Client: This site on a bacterial DUF4442 domain-containing protein mixes glutamates and arginines with a loop bearing leucine and proline. How does a nanobody cope with charged and greasy surfaces together?

The target is: MNRLRKLFTERTRESFSLRWFGLTKIPLLSYVGISVAEVSPERMVVRIPLRRRTRNHLGSMYFGVLCVGADCAAGALAMYLIRRQPEHIALVFKDFNAGFLKRAEGEVEFCCSQGKEIADLVAQAAASDERVERQVEVIATVPSSGLEPVARFKLTLSLKKRAKPGQSGQAIAAS

The starting nanobody is: QVQLQESGGGLVQPGGSLRLSCAASGTTISSSIWGWYRQAPGKERELVASINYSGYTYYAESVEGRFTISRDNVKNTLYLQMNSLKPEDTAMYYCRDLTSDSWGQGTQVTVSS

Here is the predicted structure of the unmutated complex.
């Protein structure tokens, strides 16, 4: 009972954080209506509804919106894990590859299940001054139409430890 | 390398039950999307049931209410409980890891009087 309530609370917190980030930093996230459906150290699941603002001229989800979902699933999981340790770590994606398998004709769910591998990468980044990288995979499905993937994505996550606030270039820029 | 081994098929009379198992290695069952498919002679392979990483399930209309897909994360095994079996359920049954697109070798289910 407490474990289920804790998971629901964490889901709500992460979904709110993602929507707030969209309203303040990346308006495209707010525009597509992305939300967190599940979060744990092992995986991140986000959803994007099929709406007029997210569909293409054929009535299925626009492939650019599918790419936003994949970016967010992997990125949100990485940021979730980065926030779980004390070092300041910068995250970028080095590359992005997409395979589109079926038309997405409903609400799309995006899952990145590589939390262990990403946590290991975060630990590597925290332990050195070198940039570390790893390819991760995101799977997109439309649960209302069955669970066969509609798209597969491979993204290269690139992490580097940052200097503490008030050091180096950031400190100079703030003054 | 993902390897999938089905078991539990056999000959059963109409109205009977069988439980199929799919033992997985080289992957973690809880982190993937899984499906049971079947192929009757002369027909195309069709999705019967699936389960995702969150435990959400899907069933083909022809088996809904009679079949139950499940998984055991400790044993790394996927199951299909088949109740109220009909002659129309006779087919080779396959498990599939939809994330890696890997298939098992199949197990035969035969329902006849």
């Amino acid at each position: 009972m407490n474990r289920l309530r804790k998971l629901f609370t964490e889901r709500t917190r992460e979904s709110f954080s993602l929507r707030w980030f969209g309203l303040t930093k990346i308006p495209l996230l707010s525009y597509v209506g992305i939300s967190v459906a599940e979060v744990s150290p092992e995986r991140m699941v986000v959803r994007i509804p099929l709406r007029r603002r997210t569909r293409n001229h054929l009535g299925s989800m626009y492939f650019g919106v599918l790419c936003v979902g994949a970016d967010c699933a992997a990125g949100a999981l990485a940021m979730y894990l980065i926030r779980r340790q004390p070092e300041h770590i910068a995250l970028v994606f080095k590359d992005f590859n997409a395979g589109f398998l079926k038309r997405a004709e409903g609400e799309v769910e995006f899952c990145c299940s590589q939390g262990k591998e990403i946590a290991d990468l975060v630990a590597q980044a925290a332990a050195s001054d070198e940039r570390v990288e790893r390819q991760v995979e995101v799977i997109a499905t439309v649960p209302s139409s069955g669970l066969e993937p509609v798209a597969r994505f491979k993204l290269t996550l690139s992490l580097k430890k940052r200097a503490k606030p008030g050091q180096s270039g950031q400190a100079i820029a703030a003054s | 390398q993902v390897q999938l081994q089905e078991s539990g098929g056999g000959l059963v009379q109409p109205g009977g039950s069988l439980r199929l198992s799919c033992a997985a290695s080289g992957t973690t069952i809880s982190s993937s999307i899984w499906g049971w498919y079947r192929q009757a002679p002369g027909k195309e392979r069709e999705l019967v049931a699936s389960i995702n990483y969150s435990g959400y399930t899907y069933y083909a209309e022809s088996v809904e209410g009679r079949f139950t897909i499940s998984r055991d994360n400790v044993k790394n095994t996927l199951y299909l409980q088949m109740n109220s079996l009909k002659p129309e359920d006779t087919a080779m049954y396959y498990c599939r890891d939809l994330t890696s697109d890997s298939w098992g070798q199949g197990t035969q289910v035969t329902v006849s009087s």

Consultant: The structures and outcomes here are all computed predictions, with no binding measurements behind them. In the starting model, the binder's CDR2 reaches from the target's strands to its loop residue L147, while CDR3 lies along target E148, P149 and R152. Every mutation is in the binder, and each design is compared with the best so far, the reference.

Client: In CDR2, S50 rests against target L147. Y53 covers target R43, V45, E109 and C111, hydrogen bonding to E109 and, through backbone, to R43. Does S50->D/Y53->D weaken or strengthen the association?

Consultant: It weakens it greatly in the prediction, leaving no reliable pose. Carboxylates beside a leucine and a glutamate are plausibly unwelcome, though neither mutation can be blamed alone.

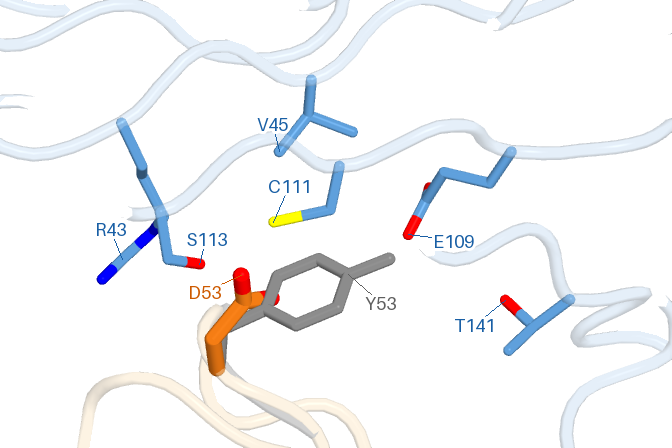
Y53->D is overlaid on the reference pose, with the old side chain gray, the new one orange, and target residues including R43 and E109 blue. Throughout, dashed lines are the polar contacts of just the one model drawn; only those that persist from model to model count as bonds in the text.

Client: L98 in CDR3 lies against target E148 and P149, with a backbone hydrogen bond to R152. After L98->Q, does the nanobody bind more or less avidly?

Consultant: Far less avidly, the model suggests, and no convincing complex forms. Glutamine is similar in size but polar, so this spot probably needs nonpolar packing.

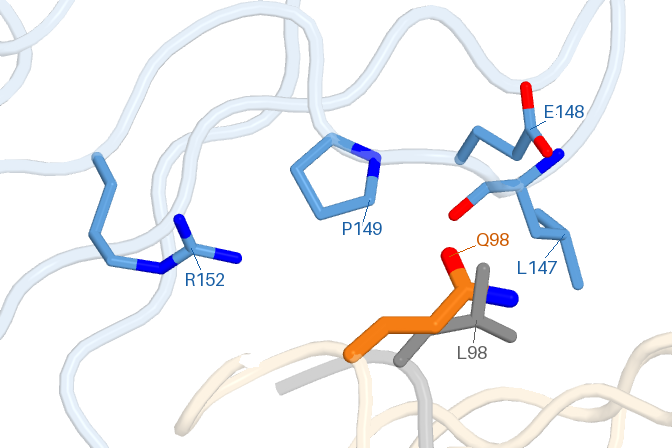
L98->Q is shown with target E148, P149 and R152.

Client: Y53 spans the target's strands, and Y56, also in CDR2, touches target L147. Should I prioritize Y53->A/Y56->T?

Consultant: There's no particular reason to; predicted binding is about unchanged. A53 keeps only packing against target R43, and T56 grazes P143 and L147. Binder Y58 gains contact with target S145, while binder S30 and T99 lose theirs with R43 and I139, respectively. Neither replaced ring appears essential.

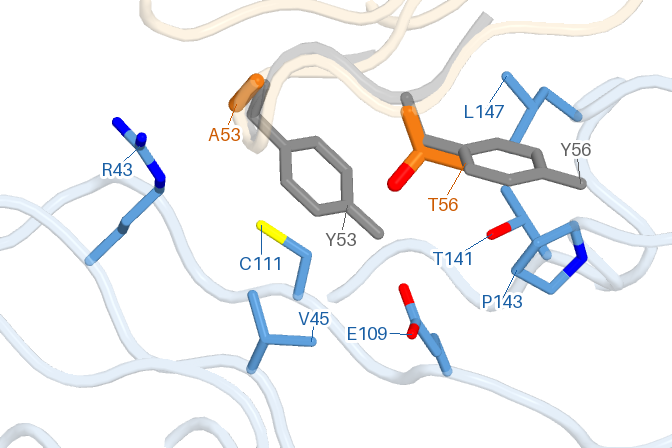
Y53->A/Y56->T is shown with target R43, E109, P143 and L147.

Client: S30 in CDR1 has a backbone hydrogen bond to target R43, and S50 meets target L147. Does S30->I/S50->L loosen or tighten the association?

Consultant: It loosens it sharply, by prediction, with no dependable placement. Leucine may crowd the target loop where serine fits, but the isoleucine could also be responsible.

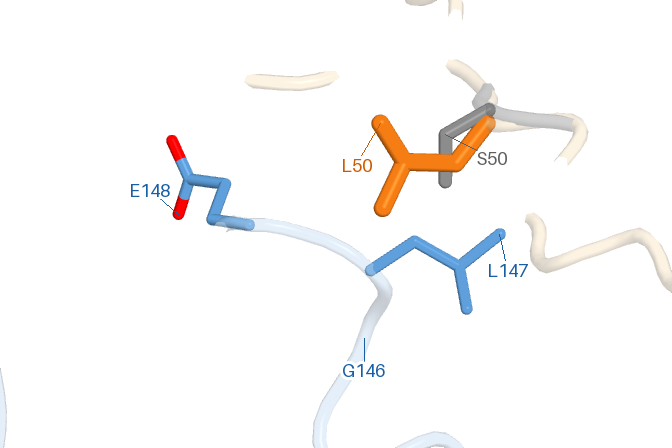
S50->L is overlaid on the reference pose beside target G146, L147 and E148.

Client: Y53 hydrogen bonds to target E109, and Y56 leans on target L147. After Y53->D/Y56->F, is binding more or less avid?

Consultant: Much less avid in the model, which finds no trustworthy pose. Since alanine and threonine are tolerated at these positions, I suspect repulsion between binder D53 and target E109.

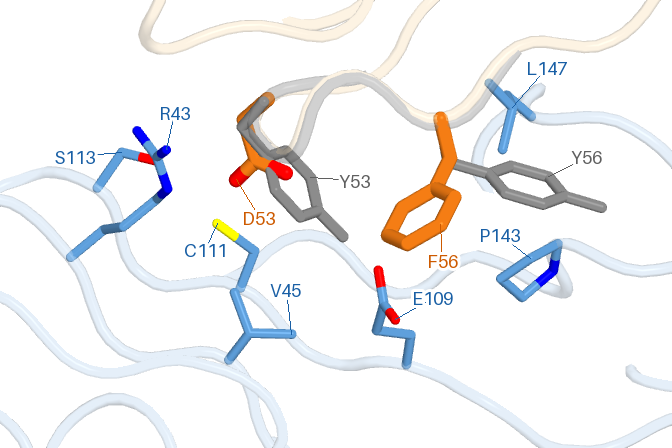
Y53->D/Y56->F is overlaid on the reference pose near target R43, E109 and L147.

Client: In CDR2, I51 only brushes target L147, while N52 presses against it. Should I prioritize I51->A/N52->D?

Consultant: No, deprioritize it; predicted binding falls steeply, and the docking is uncertain. A new charge near target L147 and E109 may be costly, although this pair doesn't isolate it.

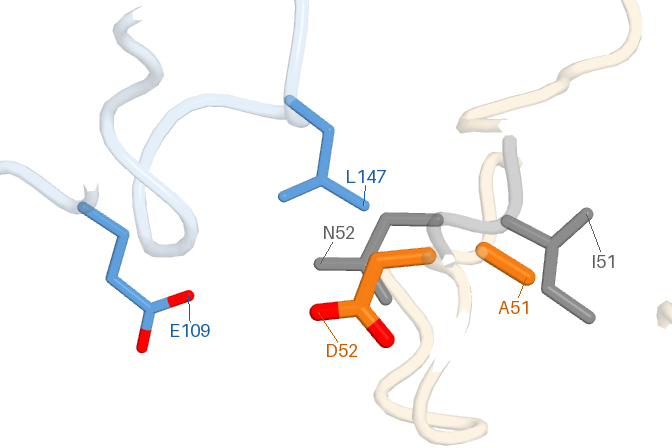
I51->A/N52->D is shown with target E109 and L147.

Client: Y58 in CDR2 lies on target G146, and L98 on target E148 and P149. Does Y58->S/L98->M weaken or strengthen the association?

Consultant: It is predicted to weaken it severely, with no settled pose. Glycine leaves backbone exposed for a flat ring to cover, so losing the tyrosine could matter, but both mutations are suspects here.

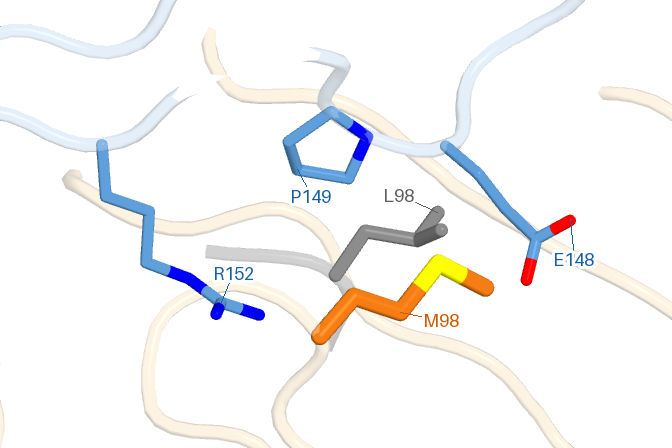
L98->M is shown with target E148, P149 and R152.

Client: R96 in CDR3 forms a salt bridge with target E148. After R96->D, does the nanobody hold on more or less avidly?

Consultant: Far less avidly, as computed, and it has no reliable position. The reversal probably sets two negative charges against each other.

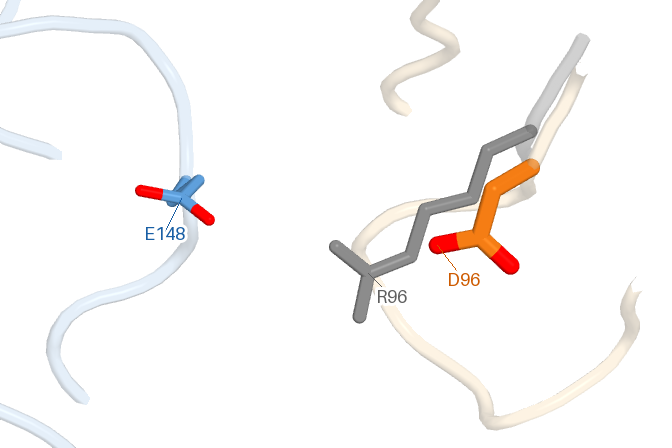
R96->D is shown with target E148.

Client: Back to S50, beside target L147, and Y53, bonded to target E109. Should S50->D/Y53->F be a priority?

Consultant: No; expected binding falls, though less drastically than with S50->D/Y53->D. Again no pose is convincing. The comparison suggests that phenylalanine suits position 53 better than aspartate, and the remaining loss may come from D50.

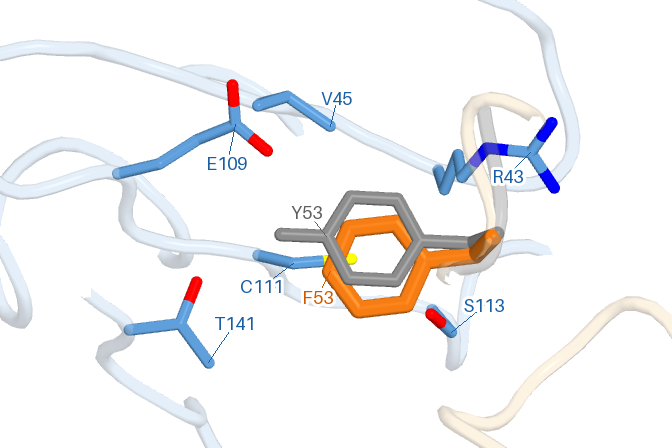
Y53->F is overlaid on the reference pose near target R43, V45, E109 and C111.

Client: I51 makes only glancing contact with target L147. Does I51->G weaken or strengthen the association?

Consultant: Neither, in the prediction, so the starting sequence remains the reference. G51 still skims target L147, and binder T99 loses its packing against target I139. This side chain seems dispensable, which points to N52->D as the trouble in the earlier pair.

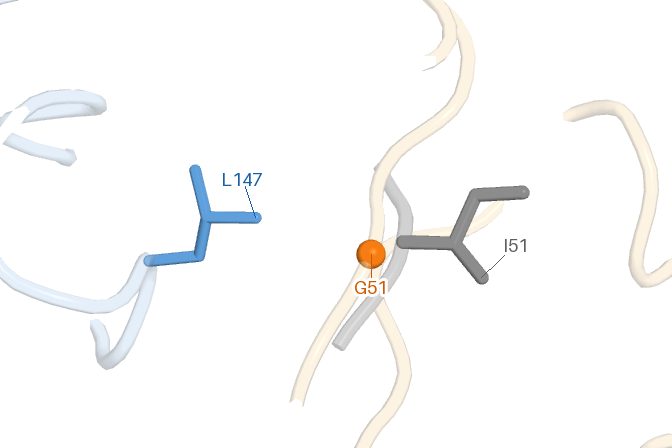
I51->G is shown with target L147.

Client: R96 pairs with target E148, and L98 sits against E148 and P149. After R96->K/L98->M, is binding more or less avid?

Consultant: More avid, the model indicates, and this becomes the reference. M98 keeps that packing and the backbone hydrogen bond to target R152, while K96 has no lasting contact. The salt bridge thus looks optional, but the contacts don't explain the gain or say which mutation supplies it. Methionine's acceptance here also casts suspicion on the earlier Y58->S.

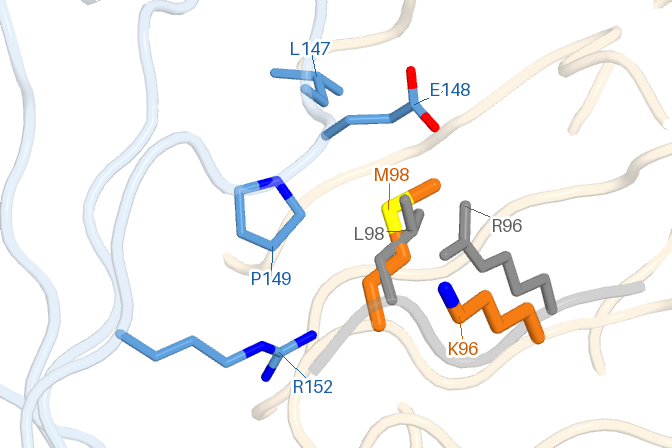
R96->K/L98->M is shown with target E148, P149 and R152.

Client: S32 in CDR1 has no consistent contact with the target. Should I prioritize S32->N?

Consultant: Yes; predicted binding rises, and N32 joins the reference. It just reaches target S113, while backbone hydrogen bonds from binder S31 to target S113 and from binder Y53 to target R43 disappear. Those changes don't account for the improvement.

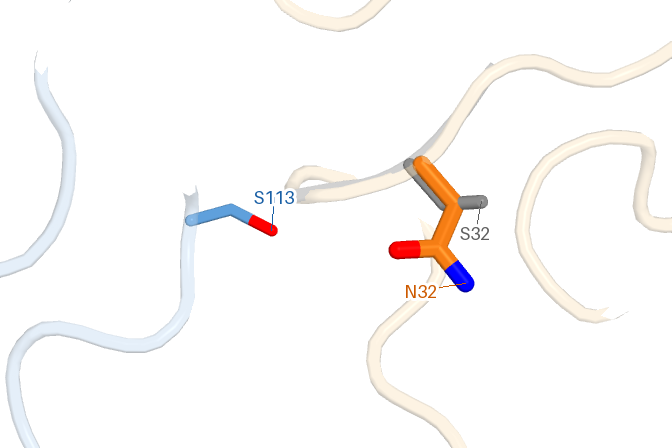
S32->N is shown with target S113.

Client: Now N32 grazes target S113, and M98 rests on target E148 and P149. Does N32->Y/M98->A weaken or strengthen the association?

Consultant: It weakens it greatly in the model, leaving no credible pose. Alanine may be too short to pack as leucine and methionine do, or tyrosine too bulky at position 32.

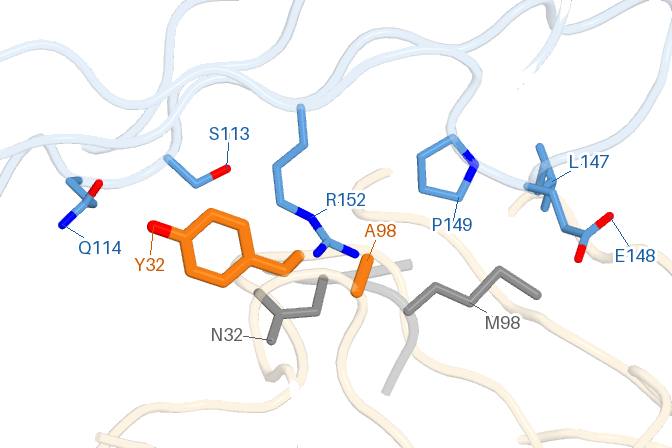
N32->Y/M98->A is shown with target S113, E148 and P149.

Client: S31 in CDR1 lightly touches target R43 and S113. After S31->T, is binding more or less avid?

Consultant: Apparently neither; computed binding looks unchanged, and the reference keeps serine. Threonine makes the same faint contacts, so its extra methyl probably adds little.

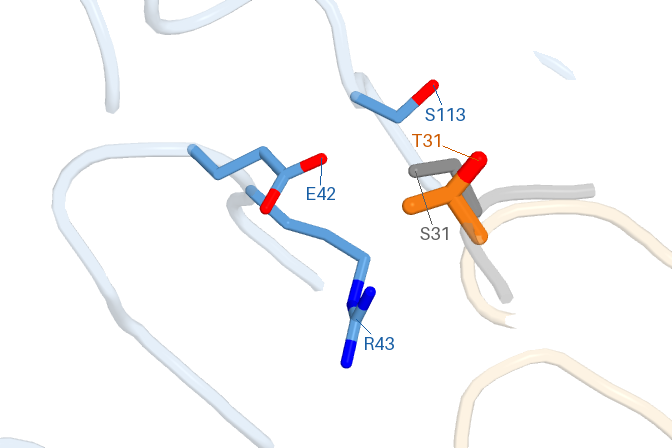
S31->T is shown with target E42, R43 and S113.

Client: N52 contacts target L147, and Y58 now covers both G146 and L147 of the target. Should I put N52->L/Y58->S high on my list?

Consultant: No; predicted binding drops sharply, without a dependable pose. Both designs carrying Y58->S fare badly, consistent with a need for the ring, though leucine at 52 may also fit poorly.

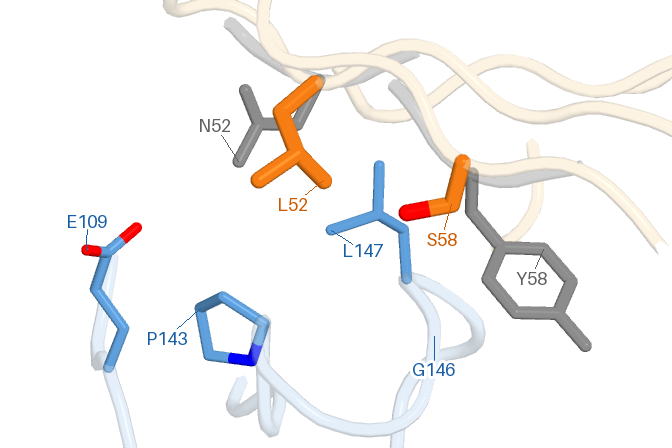
N52->L/Y58->S is overlaid on the reference pose near target E109, G146 and L147.

Client: I29 in CDR1 makes no stable target contact, and T57 in CDR2 hardly reaches target L147. Does I29->V/T57->A weaken or strengthen the association?

Consultant: It strengthens it, by prediction, and both mutations enter the reference. Neither new residue holds a target contact, but binder Y58 gains packing against target S144. Smaller side chains might let the binder's loops settle differently, though neither mutation can be credited separately.

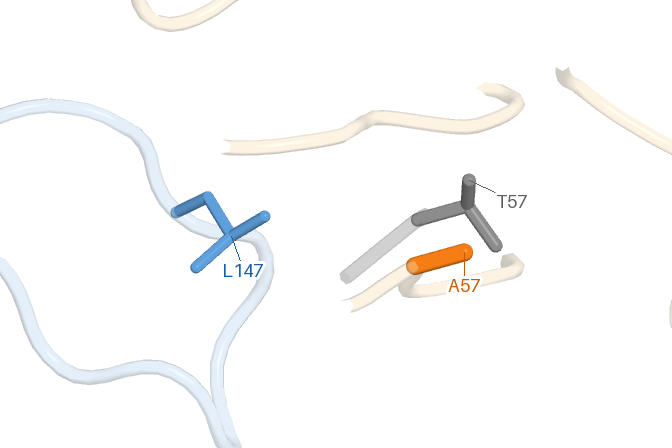
T57->A is shown with target L147.

Client: Which design is best overall?

Consultant: The one carrying I29->V/S32->N/T57->A/R96->K/L98->M. It is predicted to bind far better than the start, with moderate confidence in its interface.

Its sequence is: QVQLQESGGGLVQPGGSLRLSCAASGTTVSSNIWGWYRQAPGKERELVASINYSGYAYYAESVEGRFTISRDNVKNTLYLQMNSLKPEDTAMYYCKDMTSDSWGQGTQVTVSS

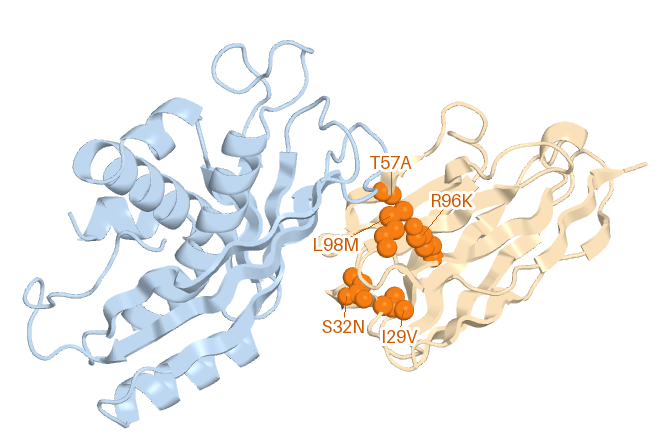
The final complex has the target pale blue, the binder pale orange, and side chains that differ from the start as orange spheres.

Client: So what does this target want from a binder?

Consultant: The predictions favor uncharged side chains around target L147, supplied by binder I33, S50, N52 and Y56. They favor a small residue at 50, where serine finally hydrogen bonds to the backbone of target G146, and probably an aromatic ring at 58, over target S144 to G146. Position 98 does best with a sizable nonpolar side chain, leucine or methionine, against target E148 and P149.

In the final model, framework Y37 and L47 also meet target E148, binder S54 hydrogen bonds to target E38, and binder M98 and T99 make backbone hydrogen bonds to target R152. Binder Y53 covers the target's strands, though it and Y56 tolerate being trimmed together.

The predictions disfavor aspartate at 96, where arginine or lysine serves, and glutamine at 98. From paired mutations, they also caution against aspartate at 50, 52 or 53, leucine at 50 or 52, and shrinking 58 or 98.